The target is a DUF4440 domain-containing protein from Alphaproteobacteria.

Target sequence: MNNHDAKELLRVYEQYMACFLANDMDGINSLVTFPITYIADGQAKQLYSFPITPKEMMESKAWDTTIDVQTHVHGVNSSKGHIVSSGTRIRKDQSIIEKYTAFYAFTKTNNCWKMFAISDVILDLQVS

Starting nanobody, numbered sequentially along the chain: QVQLVETGGGSVQAGDSLTLSCAASERTDDRMFFGWYRQVPGKEREPVAALLDSIGYRNYADSVEGRFTISRDNAKNTMYLRMSSLKPEDTAVYYCAAFIFSDGYTLRFYWGQGTQVTVSS

Backbone model:
């Protein structure tokens, strides 16, 4: 696996997450090829808007921020790459909303990496 | 394990200036993301300023634009938030956050523990 391609792809994810944390939807949309495939609930949906937004997360889940974020490149070449990122979403009192893992597929067209698919999994919280 | 340590918080009067520092415990990539966030007790954490030099990205919350400046000193592995014309509404706990490369294939995101800024009228 080429370290240059992996670092390039991680820089795109870094930009995506920076925009997400800043509630910068124009920045997020600039990193996406629309329609984007969102894989959830046993379906693959083609969407013309980004399916996971900080505003909706704040409103529907009382999301404050995300901690313990780890992001790994699982395969990349000069034109396509796969990232898995995981994290813990918390409320302002620091209680846990959910832990997740998310798969992202990127393609490089015209020397520009764009996200074109997302699949996420909400992980079971530990009991006890 | 990487640690981010904020310093420079304190109590000041409206109109004063204050500079926050955020030092990383390990050497970081010269172009990695840094951000400043703030939280008033009982309210949601909000973005204040963000910097990603690798793409020229620089973003400020509307409420601080023109008054606050984010910057970094790569030799010292330190990020700064210069705050001028402070208002009582700027009173909050300020957190820094950063992405750190763990190796060529892994990126991790860290939060600092926060520093209190109190602005009296």
């Amino acid at each position: 696996m080429n370290n240059h391609d992996a670092k390039e792809l991680l820089r795109v994810y870094e930009q995506y997450m920076a925009c997400f944390l800043a509630n910068d939807m124009d920045g997020i949309n600039s990193l996406v090829t629309f329609p984007i495939t969102y894989i959830a609930d046993g379906q693959a949906k083609q969407l013309y808007s980004f399916p996971i937004t900080p505003k909706e997360m704040m409103e529907s889940k009382a999301w404050d921020t995300t901690i313990d974020v780890q992001t790994h490149v699982h395969g990349v070449n000069s034109s396509k790459g796969h990232i898995v990122s995981s994290g813990t979403r918390i409320r302002k009192d620091q209680s846990i909303i959910e832990k997740y893992t998310a798969f992202y597929a990127f393609t490089k067209t015209n020397n520009c990496w764009k996200m074109f698919a997302i699949s996420d999994v909400i992980l079971d919280l530990q009991v006890s | 394990q990487v640690q981010l340590v904020e310093t420079g918080g304190g109590s000041v009067q409206a109109g004063d200036s204050l500079t926050l520092s955020c030092a990383a415990s390990e050497r970081t990539d010269d172009r990695m993301f840094f951000g400043w966030y703030r939280q008033v007790p009982g309210k949601e954490r909000e973005p204040v300023a963000a910097l990603l030099d690798s793409i020229g990205y620089r973003n400020y919350a509307d409420s601080v634009e023109g008054r606050f400046t984010i910057s970094r000193d790569n030799a010292k592995n330190t990020m700064y938030l210069r705050m001028s014309s402070l208002k009582p509404e700027d009173t909050a706990v300020y957190y820094c956050a950063a992405f750190i490369f763990s190796d060529g294939y892994t990126l991790r995101f860290y939060w600092g523990q926060g520093t209190q800024v109190t602005v009296s009228s």

All structures and binding changes described here come from computational prediction and were not measured in the laboratory.

## Mutant 1: Ser54Val, Tyr57Asn

With Ser54Val and Tyr57Asn in CDR2, the nanobody is a much poorer predicted binder, and the starting design remains the reference. In the reference, Ser54 only grazes target Arg11, while Tyr57 rests against target Cys19 and hydrogen-bonds to Asp24. The shorter asparagine may fail to reach them, but the mutant cannot be placed reliably on the target, so its contacts are unknown.

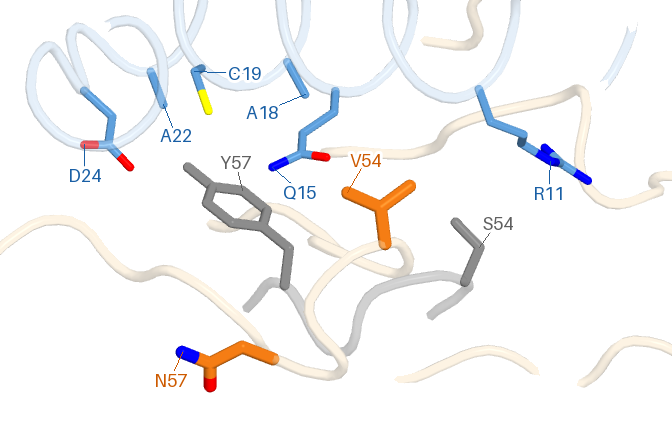
Ser54Val and Tyr57Asn laid onto the reference pose near target Arg11, Cys19 and Asp24, with old side chains in gray, new ones in orange and target residues in blue. Dashes in these pictures mark polar contacts in a single prediction; the text goes by what most predictions agree on, which may be fewer bonds.

## Mutant 2: Arg31Ile, Tyr57His

The combination of Arg31Ile and Tyr57His ranks far worse and is discarded. Isoleucine removes a CDR1 positive charge close to target Arg11, which should relieve repulsion. Histidine keeps a ring at position 57 but lacks tyrosine's reach toward target Asp24. Losing Tyr57 is a plausible cause, although no dependable binding mode emerges to confirm it.

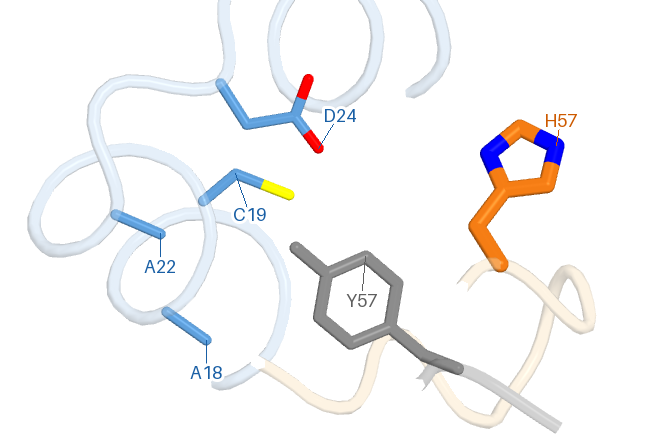
Tyr57His beside target Ala18, Cys19, Ala22 and Asp24.

## Mutant 3: Ile55Ser, Phe109Ile

Ile55Ser with Phe109Ile is predicted to impair binding severely, so the reference stands. Ile55 in CDR2 lies against target Gln15. Phe109 in CDR3 covers target Leu21 and Val69 and pairs with Val69 through the backbone. Serine gives up nonpolar surface, and isoleucine replaces a flat ring with a chain branched near the backbone. Either could matter, since the mutant's position is unresolved.

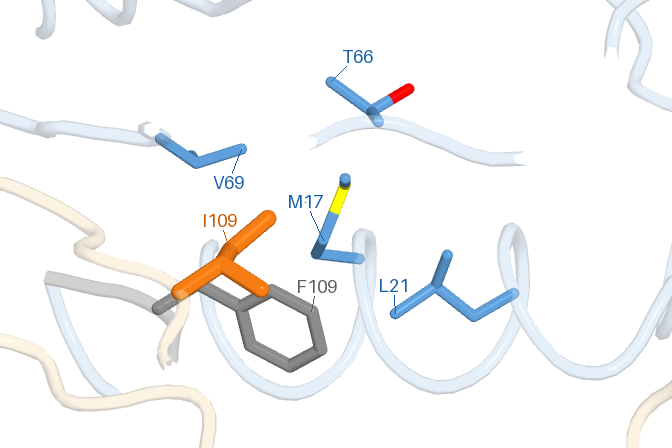
Phe109Ile laid onto the reference pose near target Met17, Leu21 and Val69.

## Mutant 4: Phe33Arg, Tyr57Arg, Phe109Glu

The mutant carrying Phe33Arg, Tyr57Arg and Phe109Glu comes out far behind in the prediction and is dropped. Phe33 in CDR1 normally sits against target Glu14 and Ala18, with a backbone hydrogen bond to Glu14. All three substitutions exchange aromatic rings for charges, and no credible complex results. Burying glutamate beside target Leu21 and Val69 would probably be especially costly.

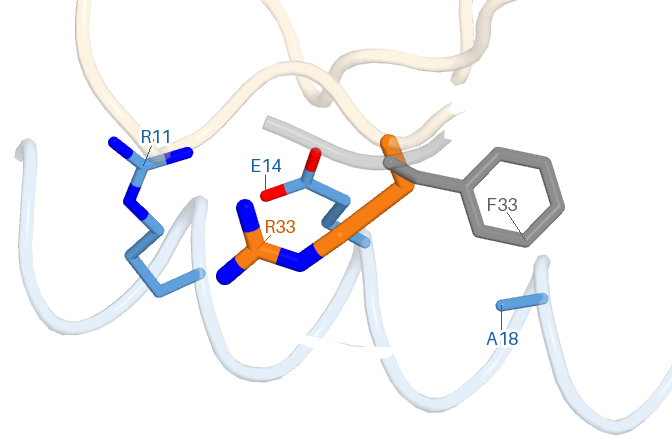
Phe33Arg laid onto the reference pose near target Arg11, Glu14 and Ala18.

## Mutant 5: Ile55Leu, Phe99Glu, Leu107Gln

Together, Ile55Leu, Phe99Glu and Leu107Gln are predicted to be very damaging and are not retained. In the reference, CDR3 covers a target helix, with Phe99 against Glu14 and Met17 and Leu107 against Leu10 and Glu14. The mutant's placement is uncertain. Making both side chains polar, one with the same charge as Glu14, seems a likelier cause than the conservative change at position 55.

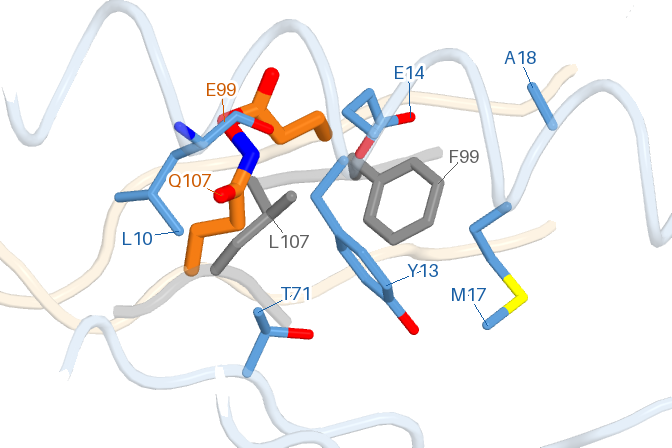
Leu107Gln and Phe99Glu with target Leu10, Glu14, Met17 and Thr71.

## Mutant 6: Met32Gly, Ser102Glu

Met32Gly with Ser102Glu gives a much better predicted binder, which becomes the reference. The contacts do not explain the gain. Gly32 in CDR1 only brushes target Arg11 and Glu14, as methionine did, and Glu102 in CDR3 makes a marginal contact with target Gln70 where serine had no steady partner. Binder Asp29 even ends up near the like-charged target Glu14. Glycine may let CDR1 adopt a more suitable shape, but neither substitution is tested alone.

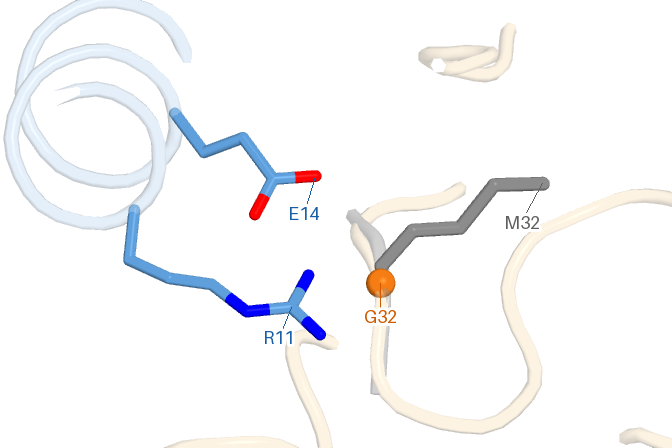
Met32Gly beside target Arg11 and Glu14.

## Mutant 7: Phe33Tyr, Leu52Asp

The Phe33Tyr and Leu52Asp mutant ranks far worse, leaving mutant 6 as the reference. Tyrosine adds only a hydroxyl to the ring over target Ala18. Aspartate replaces a CDR2 leucine lying against target Glu14 and Gln15, trading nonpolar contact for possible repulsion. With no trustworthy model of this complex, the cause remains open.

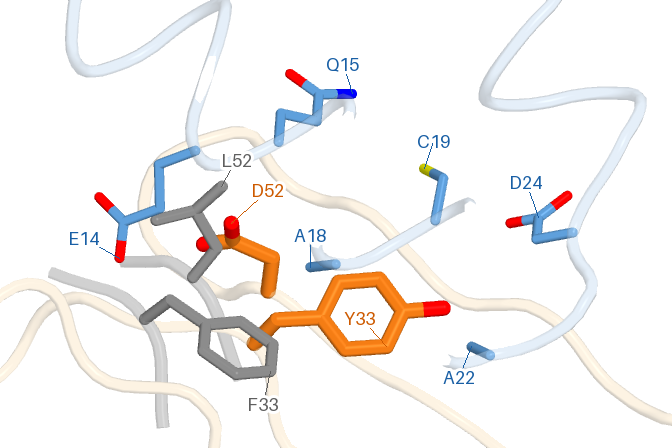
Phe33Tyr and Leu52Asp with target Glu14, Gln15 and Ala18.

## Mutant 8: Phe101Asp, Phe109Asn

Phe101Asp combined with Phe109Asn is predicted to impair binding and is set aside. Phe101 spans target Lys7, Leu10 and Arg11, whereas aspartate scarcely reaches Leu10 and forms no salt bridge with either basic neighbour. Asn109 keeps the backbone pairing and side-chain contact with target Val69 but loses Leu21. Other contacts shift in both directions, and the lost hydrophobic coverage is the simplest explanation.

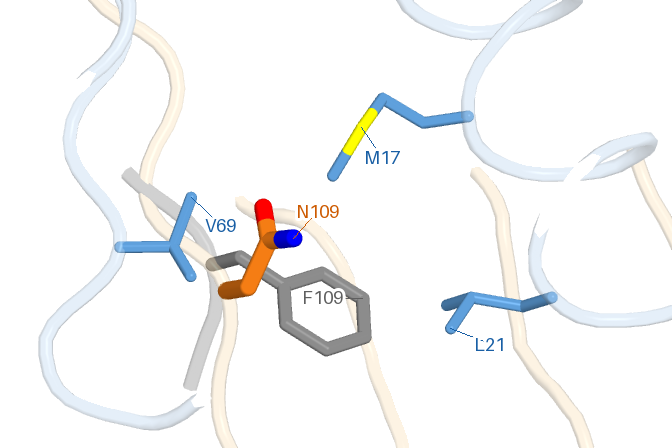
Phe109Asn among target Met17, Leu21 and Val69.

## Mutant 9: Arg31Leu, Phe109Leu

Arg31Leu and Phe109Leu are predicted to be tolerated, ranking about level with the reference, which is kept. Leu31 removes the like-charge pairing with target Arg11 and makes little contact itself. Leu109 preserves the contacts with target Leu21 and Val69, including the backbone pairing, and framework Trp111 now also reaches Leu21. This pocket appears to accept a suitably shaped aliphatic side chain in place of a ring.

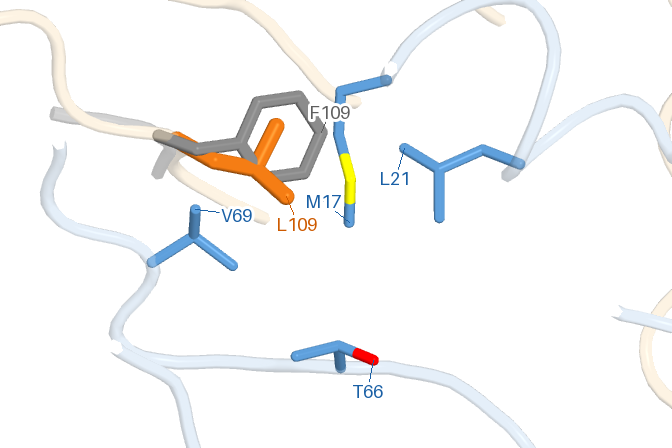
Phe109Leu with target Met17, Leu21, Thr66 and Val69.

## Mutant 10: Phe33Tyr, Leu52Asp, Phe109Leu

The combination of Phe33Tyr, Leu52Asp and Phe109Leu comes out ahead in the prediction and becomes the reference. Tyr33 keeps the backbone hydrogen bond to target Glu14 and lies against both Glu14 and Ala18. Asp52 gives up leucine's contacts and sits near the like-charged Glu14. Leu109 holds target Leu21 and Val69, while binder Trp111 gains Leu21 and binder Phe99 exchanges target Tyr13 for Ala18.

This mutant differs from mutant 7 only by Leu109, yet that substitution brought no gain in mutant 9. Its effect seems to depend on the accompanying residues, perhaps because a smaller side chain lets nearby rings settle differently.

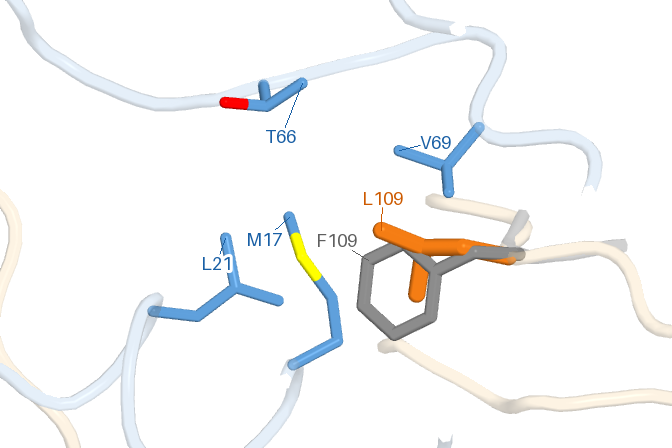
Phe109Leu next to target Met17, Leu21 and Val69.

## Mutant 11: Tyr33Phe, Phe34Met, Leu109Gln

With Tyr33Phe, Phe34Met and Leu109Gln, the nanobody is a far poorer predicted binder, and the reference is unchanged. Position 33 returns to its original ring, and Phe34 in CDR1 has no steady target contact to lose. Glutamine puts a polar amide where leucine meets target Leu21 and Val69. That makes it the leading suspect, although the mutant has no well-defined binding mode.

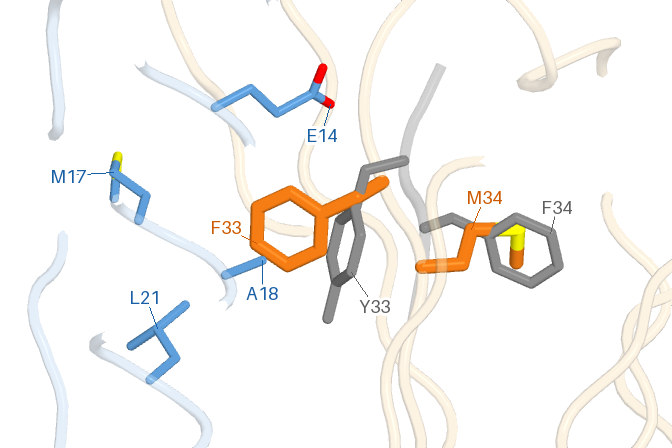
Tyr33Phe and Phe34Met near target Glu14, Met17, Ala18 and Leu21.

## Mutant 12: Arg31Glu, Tyr105Asn

Arg31Glu with Tyr105Asn ranks about the same and is not carried forward. Despite its opposite charge, Glu31 remains at the fringe of target Arg11 without forming a salt bridge. In CDR3, Asn105 trades tyrosine's contacts with target Asn3 and Ala6 for one with Met1, while retaining the backbone pairing with Val73. The main chain may matter more than the ring here.

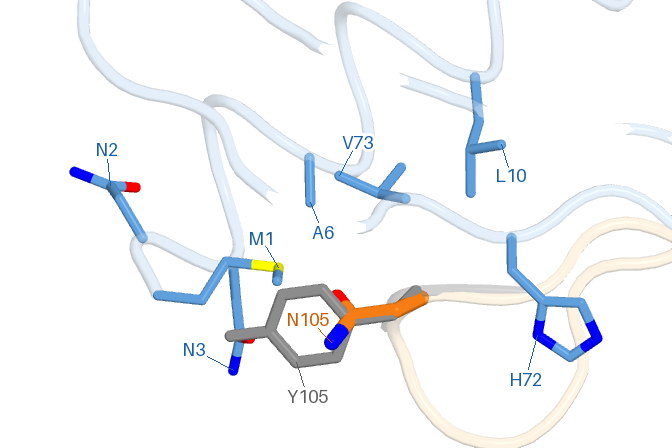
Tyr105Asn with target Met1, Asn3, Ala6 and Val73.

## Mutant 13: Gly32Met, Asp52Tyr, Ile100Val

Gly32Met, Asp52Tyr and Ile100Val together are predicted to be strongly damaging and are rejected. Tyr52 replaces the like-charge pairing with direct contact against target Glu14, an apparent benefit. Met32 only skims Glu14, and CDR3 position 100 stays clear of the target. Elsewhere, binder Ser54 loses target Arg11 and binder Arg108 loses target Gln70. These modest changes hardly account for the drop, which is compatible with Gly32 aiding loop shape but does not establish it.

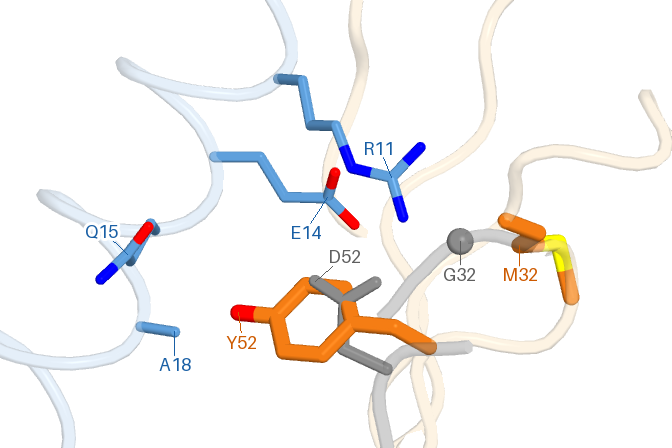
Asp52Tyr and Gly32Met beside target Arg11, Glu14 and Gln15.

## Mutant 14: Asp29Asn, Leu109Val

The Asp29Asn and Leu109Val mutant ranks far worse, so mutant 10 remains the reference. Asparagine removes the charge behind a CDR1 salt bridge with target Arg11. Valine is shorter than leucine and may leave a gap beside target Leu21. The prediction settles on no reliable arrangement, and the two effects cannot be separated.

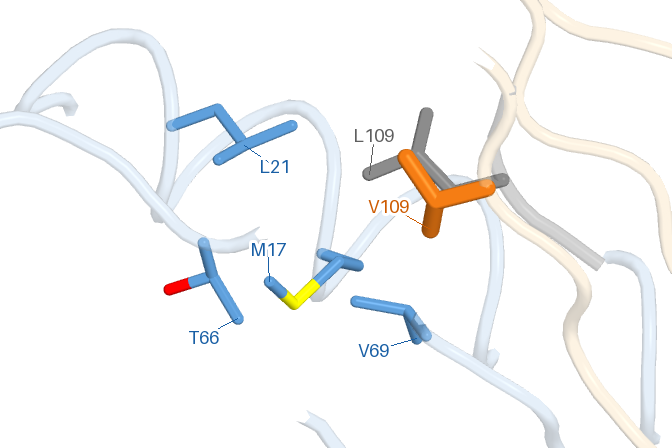
Leu109Val laid onto the reference pose near target Met17, Leu21 and Val69.

## Mutant 15: Phe34Met, Gly104Asp

Phe34Met with Gly104Asp is predicted to improve binding, and this mutant becomes the reference. Gly104 in CDR3 only brushed the target helix at Asn3, Ala6, Lys7 and Leu10. Aspartate rests against Asn3 and hydrogen-bonds to it, a short polar side chain meeting a polar partner. Met34, like phenylalanine, makes no steady target contact. The new bond is the visible explanation, although an indirect contribution from Met34 is possible.

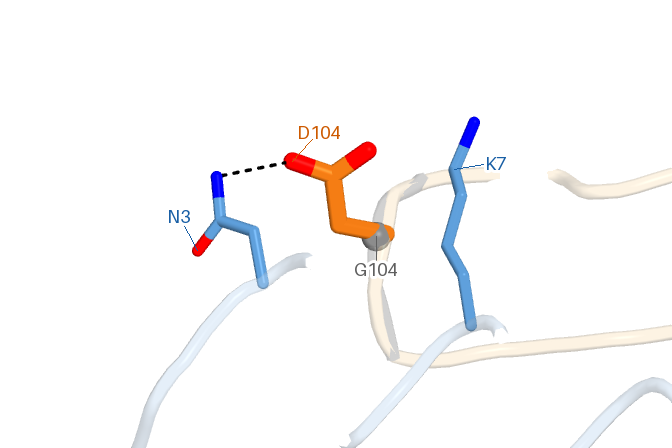
Gly104Asp beside target Asn3 and Lys7.

## Mutant 16: Tyr33Phe, Asp104Glu, Leu109Gln

The mutant with Tyr33Phe, Asp104Glu and Leu109Gln comes out far behind in the prediction and is discarded. Phe33 reproduces tyrosine's contacts. The longer Glu104 still touches target Asn3 but loses the hydrogen bond. Gln109 keeps target Val69 and gains a hydrogen bond to the backbone of Thr66, but loses Leu21. Binder Tyr105 also loses its backbone bond to target His72. The result suggests that a new polar bond at position 109 may be a poor exchange for hydrophobic contact.

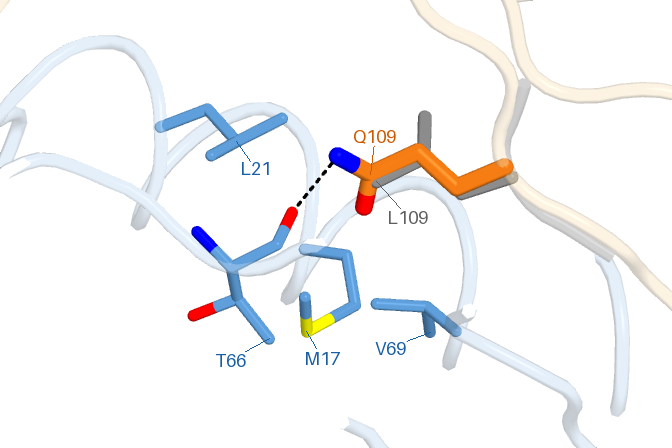
Leu109Gln with target Met17, Leu21, Thr66 and Val69.

## Mutant 17: Phe99Val, Leu107Glu

Phe99Val combined with Leu107Glu yields a much poorer predicted binder and is not adopted. Val99 still meets target Glu14 and Met17 but no longer reaches Ala18. Glu107 keeps target Leu10 and the backbone pairing with Thr71, but places a negative charge beside Glu14, which leucine had covered. Repulsion and reduced coverage of the helix probably contribute, as also suspected for mutant 5.

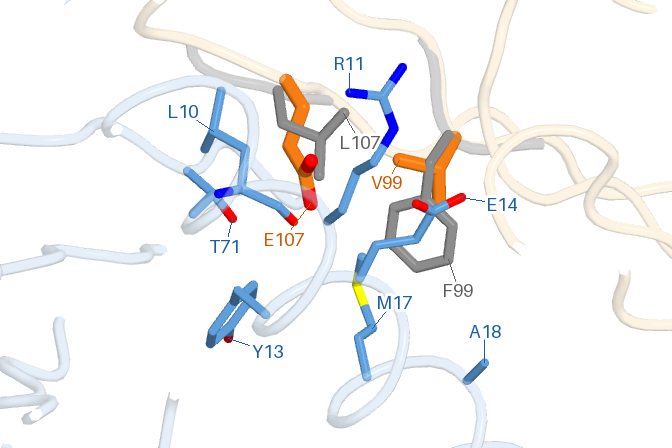
Leu107Glu and Phe99Val with target Leu10, Glu14, Met17, Ala18 and Thr71.

## Final design

Mutant 15 is the best design overall and ranks far better than the start, with a confidently predicted interface. It carries Met32Gly, Phe33Tyr, Phe34Met, Leu52Asp, Ser102Glu, Gly104Asp and Phe109Leu.

Final sequence: QVQLVETGGGSVQAGDSLTLSCAASERTDDRGYMGWYRQVPGKEREPVAALDDSIGYRNYADSVEGRFTISRDNAKNTMYLRMSSLKPEDTAVYYCAAFIFEDDYTLRLYWGQGTQVTVSS

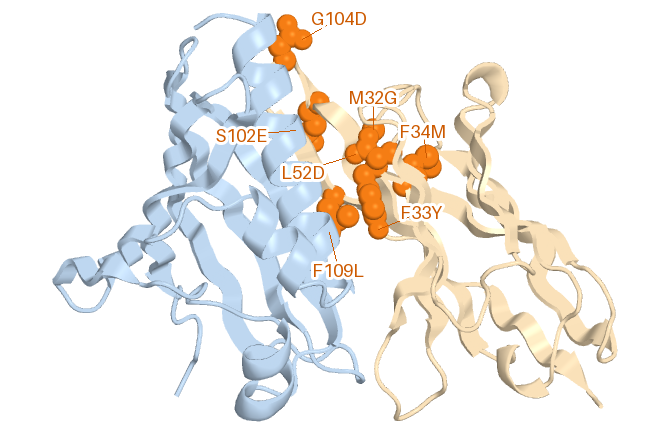
The final complex, with the target in pale blue, the binder in pale orange and side chains that differ from the start as orange spheres.

## What the target wants

The predictions favor a CDR3 that runs along a target strand while covering the adjacent helix. Binder positions 105, 107 and 109 pair through the backbone with target Val73, Thr71 and Val69. Large hydrophobic side chains supply the coverage: Phe101 over target Lys7, Leu10 and Arg11, Leu107 over Leu10 and Glu14, and Phe99 over Glu14, Met17 and Ala18. Leucine or phenylalanine suits position 109, against target Leu21 and Val69.

Outside CDR3, the favored designs keep an aromatic residue at position 33 over target Ala18 and Ile55 against target Gln15. Framework Tyr37 and Trp111 surround target Leu21, while Gln39 and Arg45 form polar contacts with target Asp64. Aspartate at position 104, bonded to target Asn3, and glycine at position 32 each accompany a predicted gain, although neither is isolated. Position 31 and the side chain at 105 appear more permissive.

The predictions argue against polar or charged residues at positions 99, 101, 107 and 109, and against valine or isoleucine at 109. Replacing Tyr57 in the starting design also fares badly, although it makes no steady contact in the final model. Charge alone is an unreliable guide, since Asp52 persists beside target Glu14. Because every mutant combines substitutions, these preferences are inferences that may shift with the surrounding sequence.